The binding site on Pc16g13840, a protein from the Aspergillaceae, posed a problem of mixed chemistry. It was built largely from loops, with exposed nonpolar side chains lying among arginines and aspartates, so a partner had to cover greasy surface without stranding charges. The starting design was a helical minibinder of 76 residues.

Target sequence: MDISRISKQLSPAPKRFPDCCLAISSTLISYLASLLPKKPAFTLSIGSGSGLLEGLIVHCDQNVSVEGVEVDSTINRYIAEEDMNVVGGGWGLWSAAQQAAAWMFVYPRDPKLITKYIDTHGDTVDFIVWLGPRVDWSDYEPRFSQSPFSELSFPDQIGLTPYETVVVARRAT

Starting binder: MSEKLSREEKKDLIFEEVLDIIRIAAENKDSPHHRRHAELYKDRFERLFEKFSEGDEEAGEQFLKLYALFLRLIDN

In silico complex, binder last:
Amino acid sequence: MDISRISKQLSPAPKRFPDCCLAISSTLISYLASLLPKKPAFTLSIGSGSGLLEGLIVHCDQNVSVEGVEVDSTINRYIAEEDMNVVGGGWGLWSAAQQAAAWMFVYPRDPKLITKYIDTHGDTVDFIVWLGPRVDWSDYEPRFSQSPFSELSFPDQIGLTPYETVVVARRAT
Amino acid sequence: MSEKLSREEKKDLIFEEVLDIIRIAAENKDSPHHRRHAELYKDRFERLFEKFSEGDEEAGEQFLKLYALFLRLIDN
């Protein structure tokens, strides 16, 4: 099933797909498309998995550019090959992260990876988006609040399930 | 962090997510992609169990019953 067909199946009610941990709604996709920077800037999605979320965002607004990062490109199904970046191991860092205007972490597996990206490549990114389960957030919060990206917002009513949240982290001035 | 989760709120959120994962496993048991993605959800169950406090034996027992159901669903 391709992106166009999946996009037509979306509704305002979030639905979890088999190849994406985050439940997806048309409301969520529209919100992310409006939030993320427009071309020529791009967003780096770190741990992009199958690329379903990223593909739906770009389908929604072709003026948004999202590149993926994974350790194994064979799990990607929905991000264009030229926009996929493969790194060594799950702890590898993609150095192009310092060219991205935004980073997105969707259901990340370890808070330490976020710290490594911020410490190594975080000088130029404008903001970071965290999307994941509400029960996981307390493990991640210190990585943002003890970094330059300590201005946290928690947008409401953007089409997530009750057990999920979005956090937008911006530089404190 | 928006607000700290109470122990009861955390349990409610964990079970809501778990039931959603079980629904996906049940709805997709005949898909050729089912088994490839089931390992990611298996890992998610295990990570959720680690957050599920040892202070509530009844809820922990219910969680493990749901995990056993999930494992049965992905075993086919």

All structures and binding outcomes here were computed, and none was measured. Each variant was compared with its parent sequence, the best design up to that point.

## Variant 1: L13V

With L13V, the predicted affinity for the target fell sharply. L13, in the binder's first helix, had packed against target R134, V135 and Y163, and the variant could not be placed with confidence. Valine is shorter and less comfortable in a helix, so it probably could not span that patch.

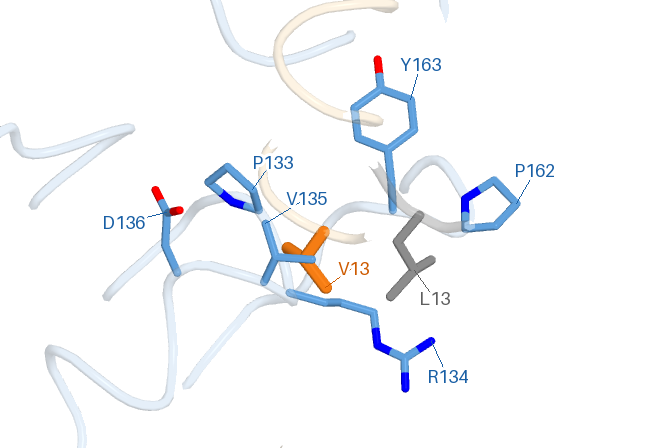
L13V overlaid on the parent's pose near target R134, V135 and Y163, with the old side chain gray, the new one orange and target residues blue. Dashes in these pictures mark polar contacts in a single prediction; the text counts only contacts that most of the models share.

## Variant 2: L13D

Binding was evaluated for L13D, which was predicted to hurt it badly. No reliable complex emerged. Aspartate might pair with target R134, but it would also put a charge where leucine had covered V135 and Y163, a likely desolvation cost.

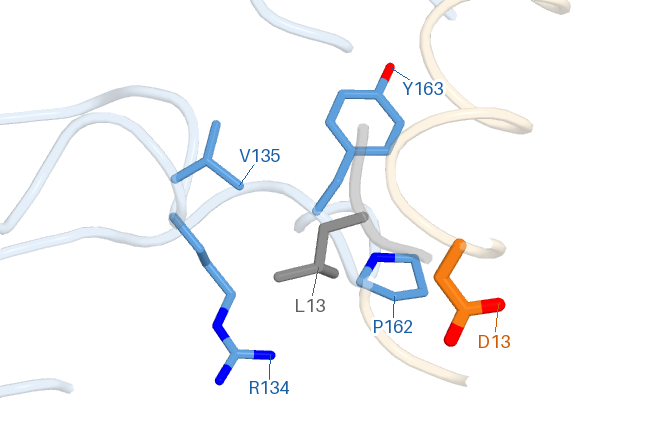
L13D overlaid on the parent's pose near target R134, V135 and Y163.

## Variant 3: I24T

In the I24T variant, predicted recognition of the target improved. Both side chains packed against target R16 from the first helix, so the contacts did not explain the gain. A smaller, partly polar residue may simply have suited the arginine's surroundings better. This became the parent sequence.

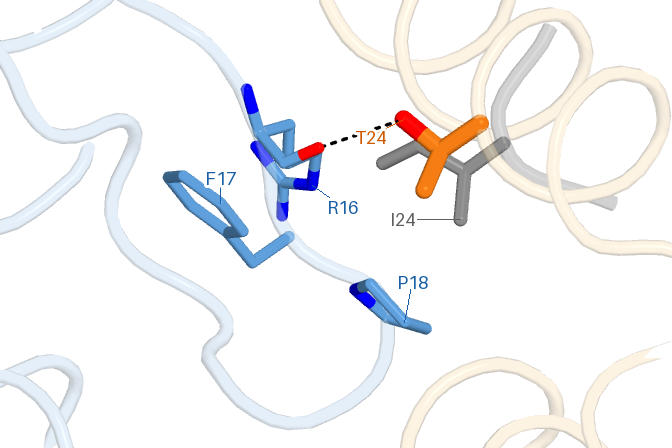
I24T beside target R16, F17 and P18.

## Variant 4: K51R

K51R appeared to leave the computed affinity far lower. In the binder's second helix, K51 had packed on target V135, hydrogen-bonded to its backbone and formed a salt bridge with target D139. Arginine kept the charge, yet the docking became uncertain. Perhaps its broad guanidinium group could not fit where the compact amine had.

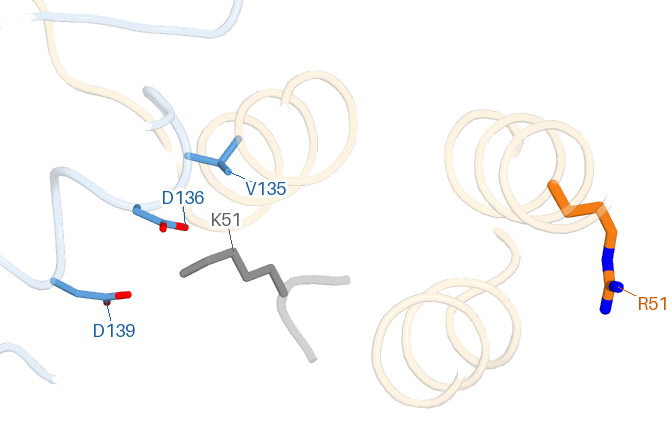
K51R overlaid on the parent's pose near target V135, D136 and D139.

## Variant 5: L13D

Engineered into the parent sequence, now carrying T24, L13D greatly loosened predicted binding. Leucine's packing on target R134, V135 and Y163 again gave way to an unreliable model, so the threonine had not made a charge acceptable here.

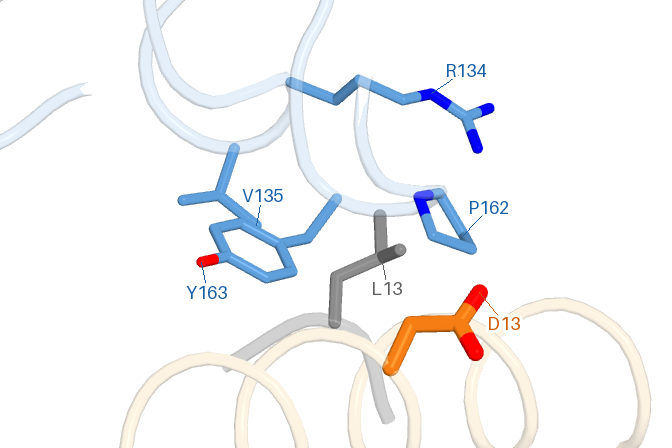
L13D overlaid on the parent's pose beside target R134, V135, P162 and Y163.

## Variant 6: E16D

E16D yielded a binder expected to grip the target far less firmly. Binder E16 had lain against target P162 and Y163, and the variant found no convincing placement. The charge was unchanged, which pointed to the lost methylene or to aspartate's poorer helix propensity.

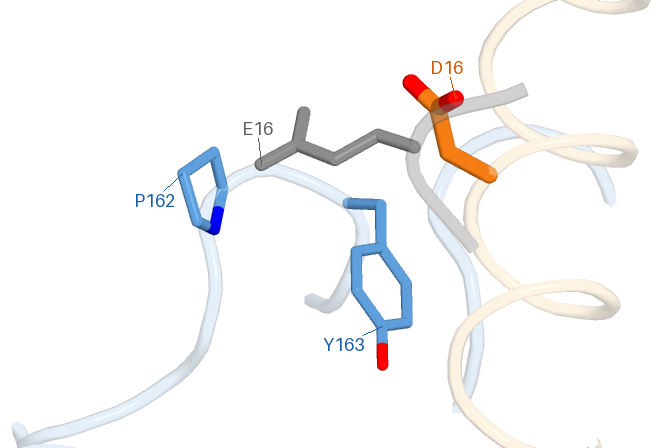
E16D overlaid on the parent's pose near target P162 and Y163.

## Variant 7: L5I

With L5I, modelled affinity dropped steeply. L5, in the binder's N-terminal loop, had packed on target R134 and V135, whereas the isoleucine variant had no trustworthy orientation. The two residues are isomers, so the position of the branch seemed to matter beyond hydrophobicity alone.

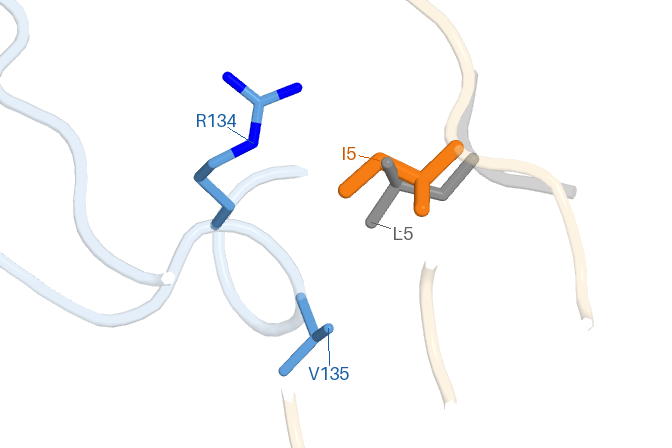
L5I beside target R134 and V135.

## Variant 8: E17N/R47S

Binding was evaluated for E17N/R47S, and the prediction was much weaker. Binder E17 had packed on target Y163, while R47, in the second helix, only grazed target D136. Both substitutions shortened a side chain and removed a charge. The resulting model was too uncertain to read, and neither could be blamed individually.

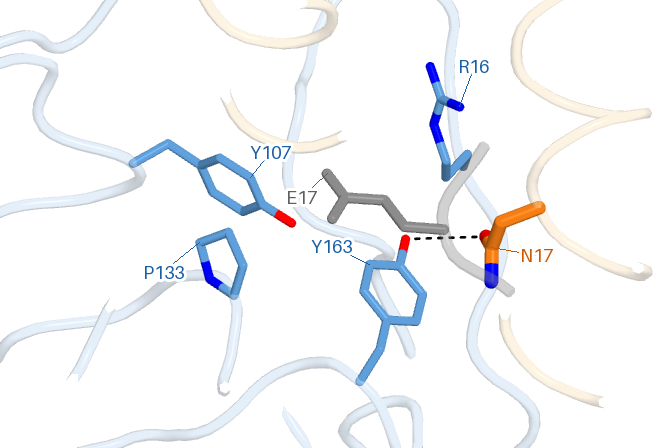
E17N among target R16, Y107, P133 and Y163.

## Variant 9: E16K

In the E16K variant, computed recognition was far poorer than in the parent sequence. Glutamate's contacts with target P162 and Y163 were replaced by no dependable arrangement. Lysine offered length with the opposite charge, and aspartate had offered the charge without the length. Both properties may have been needed, although packing alone did not show why.

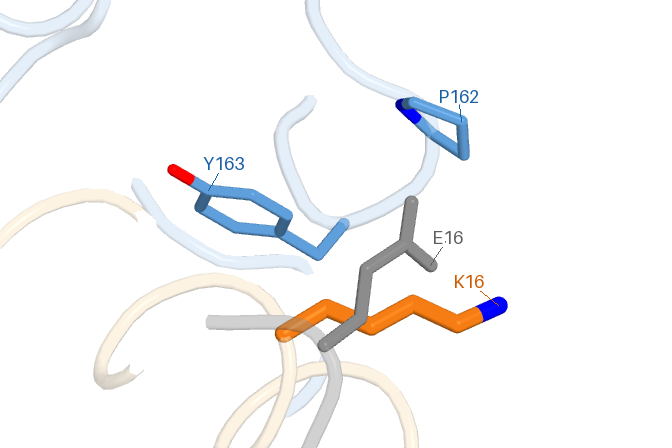
E16K overlaid on the parent's pose near target P162 and Y163.

## Variant 10: Y41A

Y41A appeared to leave predicted affinity higher. Y41, in the second helix, had hydrogen-bonded to the backbone of target C20, and alanine made no persistent contact. However, binder H33 now packed on target P18 and D19, while binder H37 lost its contact with D19. Removing the ring may have let the helix settle better against this loop. The substitution was carried forward alongside T24.

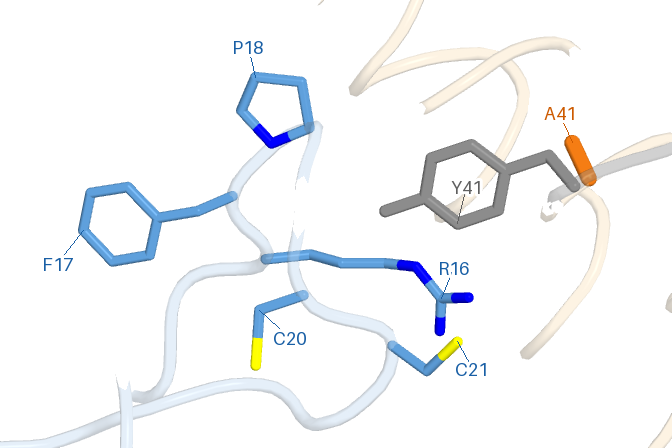
Y41A near target R16, F17, P18, C20 and C21.

## Variant 11: L13D

Introduced into the parent sequence with T24 and A41, L13D markedly loosened modelled binding. This time the contacts could be read: aspartate formed a salt bridge with target R134 and still touched Y163, but no longer packed on V135. Binder L40 gained contact with target Y107, while binder E16, H33 and D43 lost theirs with target P162, P18 and R109, respectively. The new ion pair was apparently a poor exchange for leucine's packing.

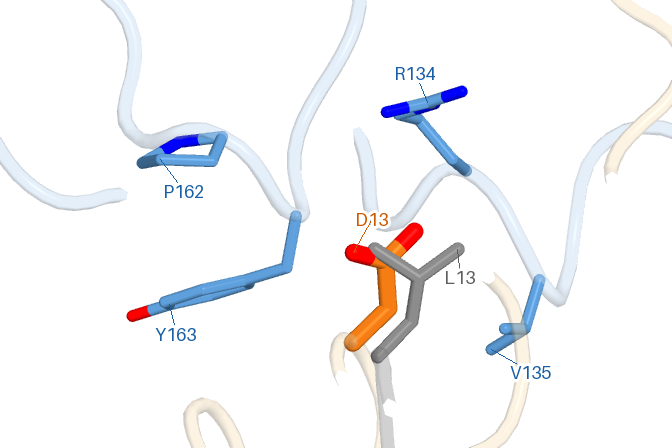
L13D among target R134, V135, P162 and Y163.

## Variant 12: L13S

L13S gave a binder predicted to hold the target much less firmly, with no settled binding mode. Serine carried no charge, so charge burial could not be the whole story here. Like valine and aspartate, it lacked the nonpolar reach that had presumably let leucine bridge target R134, V135 and Y163.

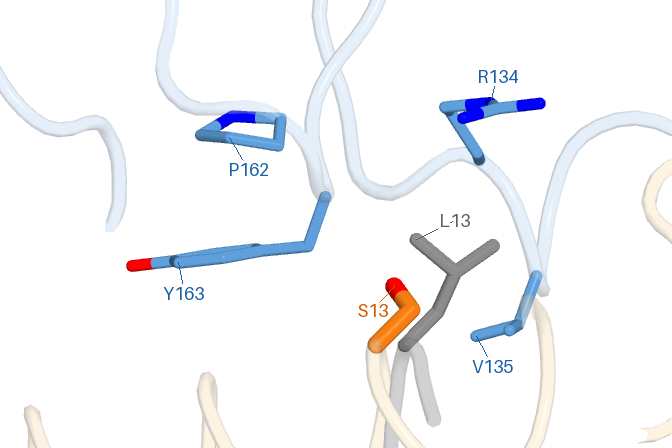
L13S overlaid on the parent's pose near target R134, V135 and Y163.

## Variant 13: M1N/S2P

With M1N/S2P, the computed affinity rose. At the binder's N terminus, asparagine packed on target F154 as methionine had, and neither serine nor proline made a lasting contact. Binder E16 also lost its packing on target P162 and Y163, which suggested that those contacts were dispensable. Proline may have stiffened the terminus, but the contacts did not explain the gain, and the substitutions were not separated. Both entered the parent sequence.

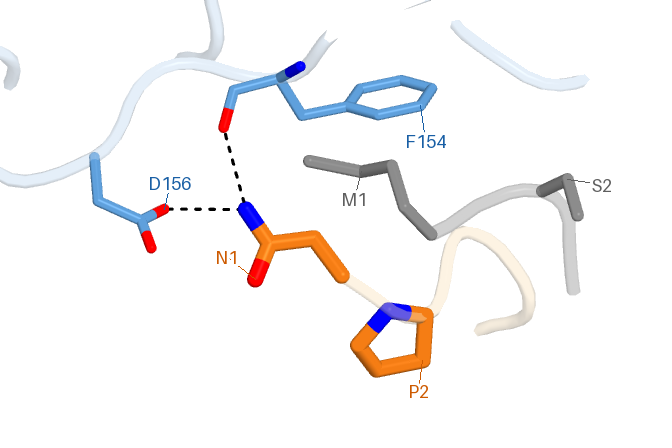
M1N/S2P near target F154 and D156, with the old binder overlaid on the new pose.

## Variant 14: N1M/T24I

Binding was evaluated for N1M/T24I, a double reversion that was predicted to weaken it greatly. Methionine did not keep asparagine's contact with target F154, while isoleucine touched target R16 as well as P18, which threonine had contacted. Binder E16 regained target P162 and Y163, and binder R36 reached target I75. Against that, binder E17 lost target P133, and binder H33 lost target P18 and D19. The binder seemed to have shifted unfavorably, though either reversion could have been responsible.

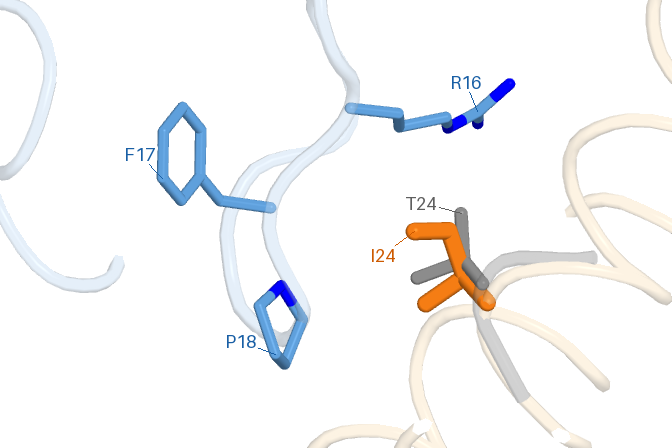
T24I beside target R16, F17 and P18.

## Variant 15: D20A

In the D20A variant, predicted recognition was about equal to that of the parent sequence, which was retained. Binder D20, in the first helix, had both packed on and hydrogen-bonded to target Y163, and alanine kept only the packing. Binder E16 picked up Y163, while binder I21 lost target R16. The hydrogen bond was probably worth little, or was offset by alanine's preference for helices.

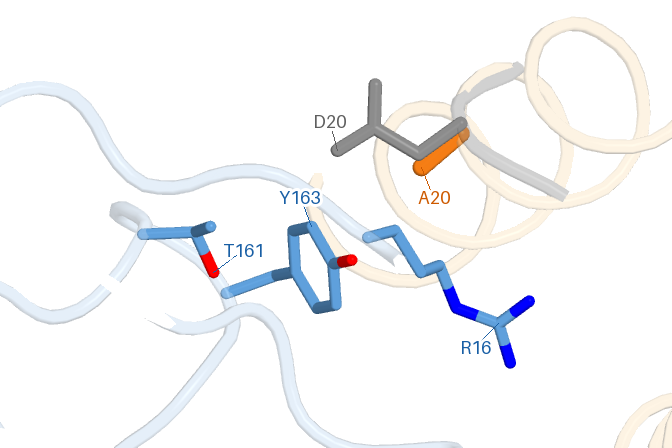
D20A near target R16, T161 and Y163.

## Variant 16: R47V

R47V appeared to leave modelled affinity much lower. In this parent, binder R47 had packed along target R109 and hydrogen-bonded to its backbone, despite their like charges. Valine removed any repulsion but could neither reach as far nor donate that bond, and the complex became poorly defined. The arginine's contacts seemingly outweighed their electrostatic cost.

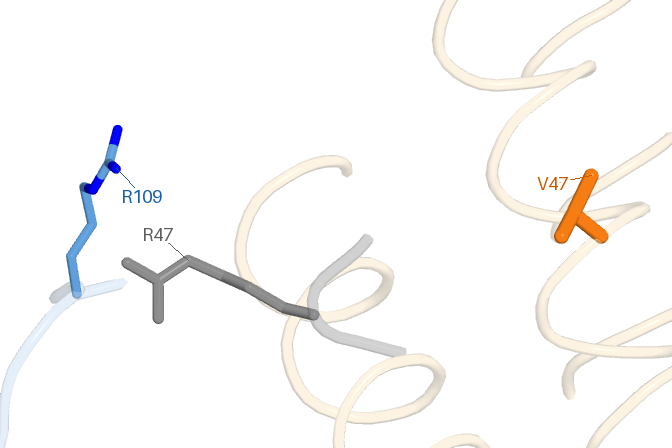
R47V overlaid on the parent's pose beside target R109.

## Variant 17: D20H

Placed in the parent sequence, D20H loosened predicted binding. Histidine kept both the hydrogen bond and the packing with target Y163 and added contact with target R16, while binder L40 gained target D19. These contacts did not account for the decline. Since alanine had been tolerated, the ring's bulk was a likelier cause than the missing charge.

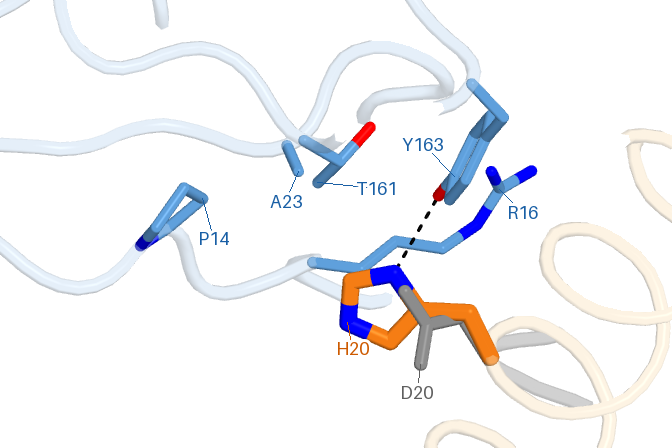
D20H among target P14, R16, T161 and Y163.

## Variant 18: L13D/I74T

L13D/I74T yielded a binder computed to grip far less firmly, without a credible docked structure. L13 had again been packing on target R134, V135 and Y163, whereas I74, in the binder's third helix, had no regular contact with the target. The results with L13D alone made it the likely cause, leaving the effect of I74T unknown.

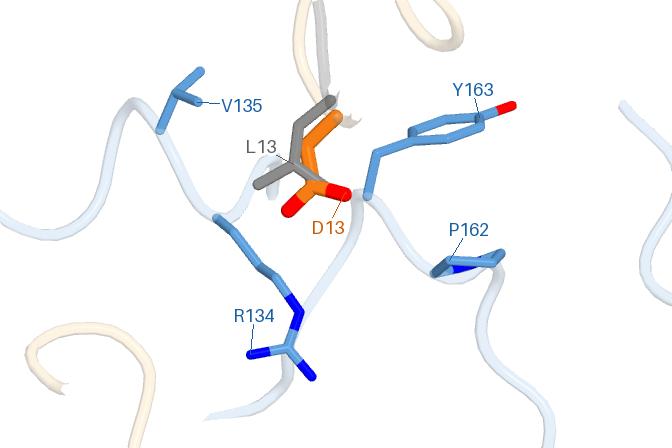
L13D beside target R134, V135, P162 and Y163.

## The resulting design

The best design carried M1N/S2P/I24T/Y41A. Its interface was modelled with confidence, and it was predicted to bind far better than the starting design.

Final binder: NPEKLSREEKKDLIFEEVLDIIRTAAENKDSPHHRRHAELAKDRFERLFEKFSEGDEEAGEQFLKLYALFLRLIDN

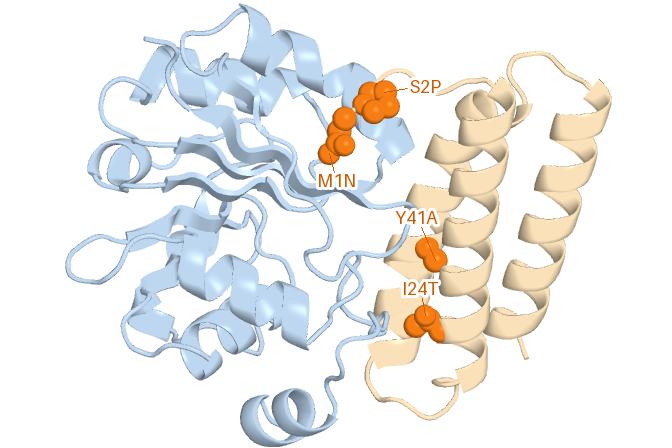
The final complex, with the target pale blue, the binder pale orange and the side chains that differ from the start shown as orange spheres.

## What the target wanted

The predictions favored leucines at binder positions 5 and 13, packed on target R134 and V135, with L13 also reaching Y163. Isoleucine at 5 and smaller or polar residues at 13 were strongly disfavored. Nearby, glutamate was preferred to aspartate or lysine at binder position 16, for reasons that remained unclear.

On the second helix, the models favored long basic side chains: R47 against target R109, and lysine specifically at 51, engaging target D139 and the V135 backbone. The salt bridges from binder D43 to target R109 and from binder R44 to target D136 were present in the final model, but those positions were never varied.

Around the target loop from R16 to C21, the predictions favored smaller residues, with threonine at binder position 24, alanine at 41, and aspartate or alanine over histidine at 20. At the N terminus, N1 and P2 were favored as a pair. The changes to avoid were added bulk beside that loop and seemingly conservative swaps at the leucines or K51, and an extra hydrogen bond or salt bridge was no guarantee of better predicted binding.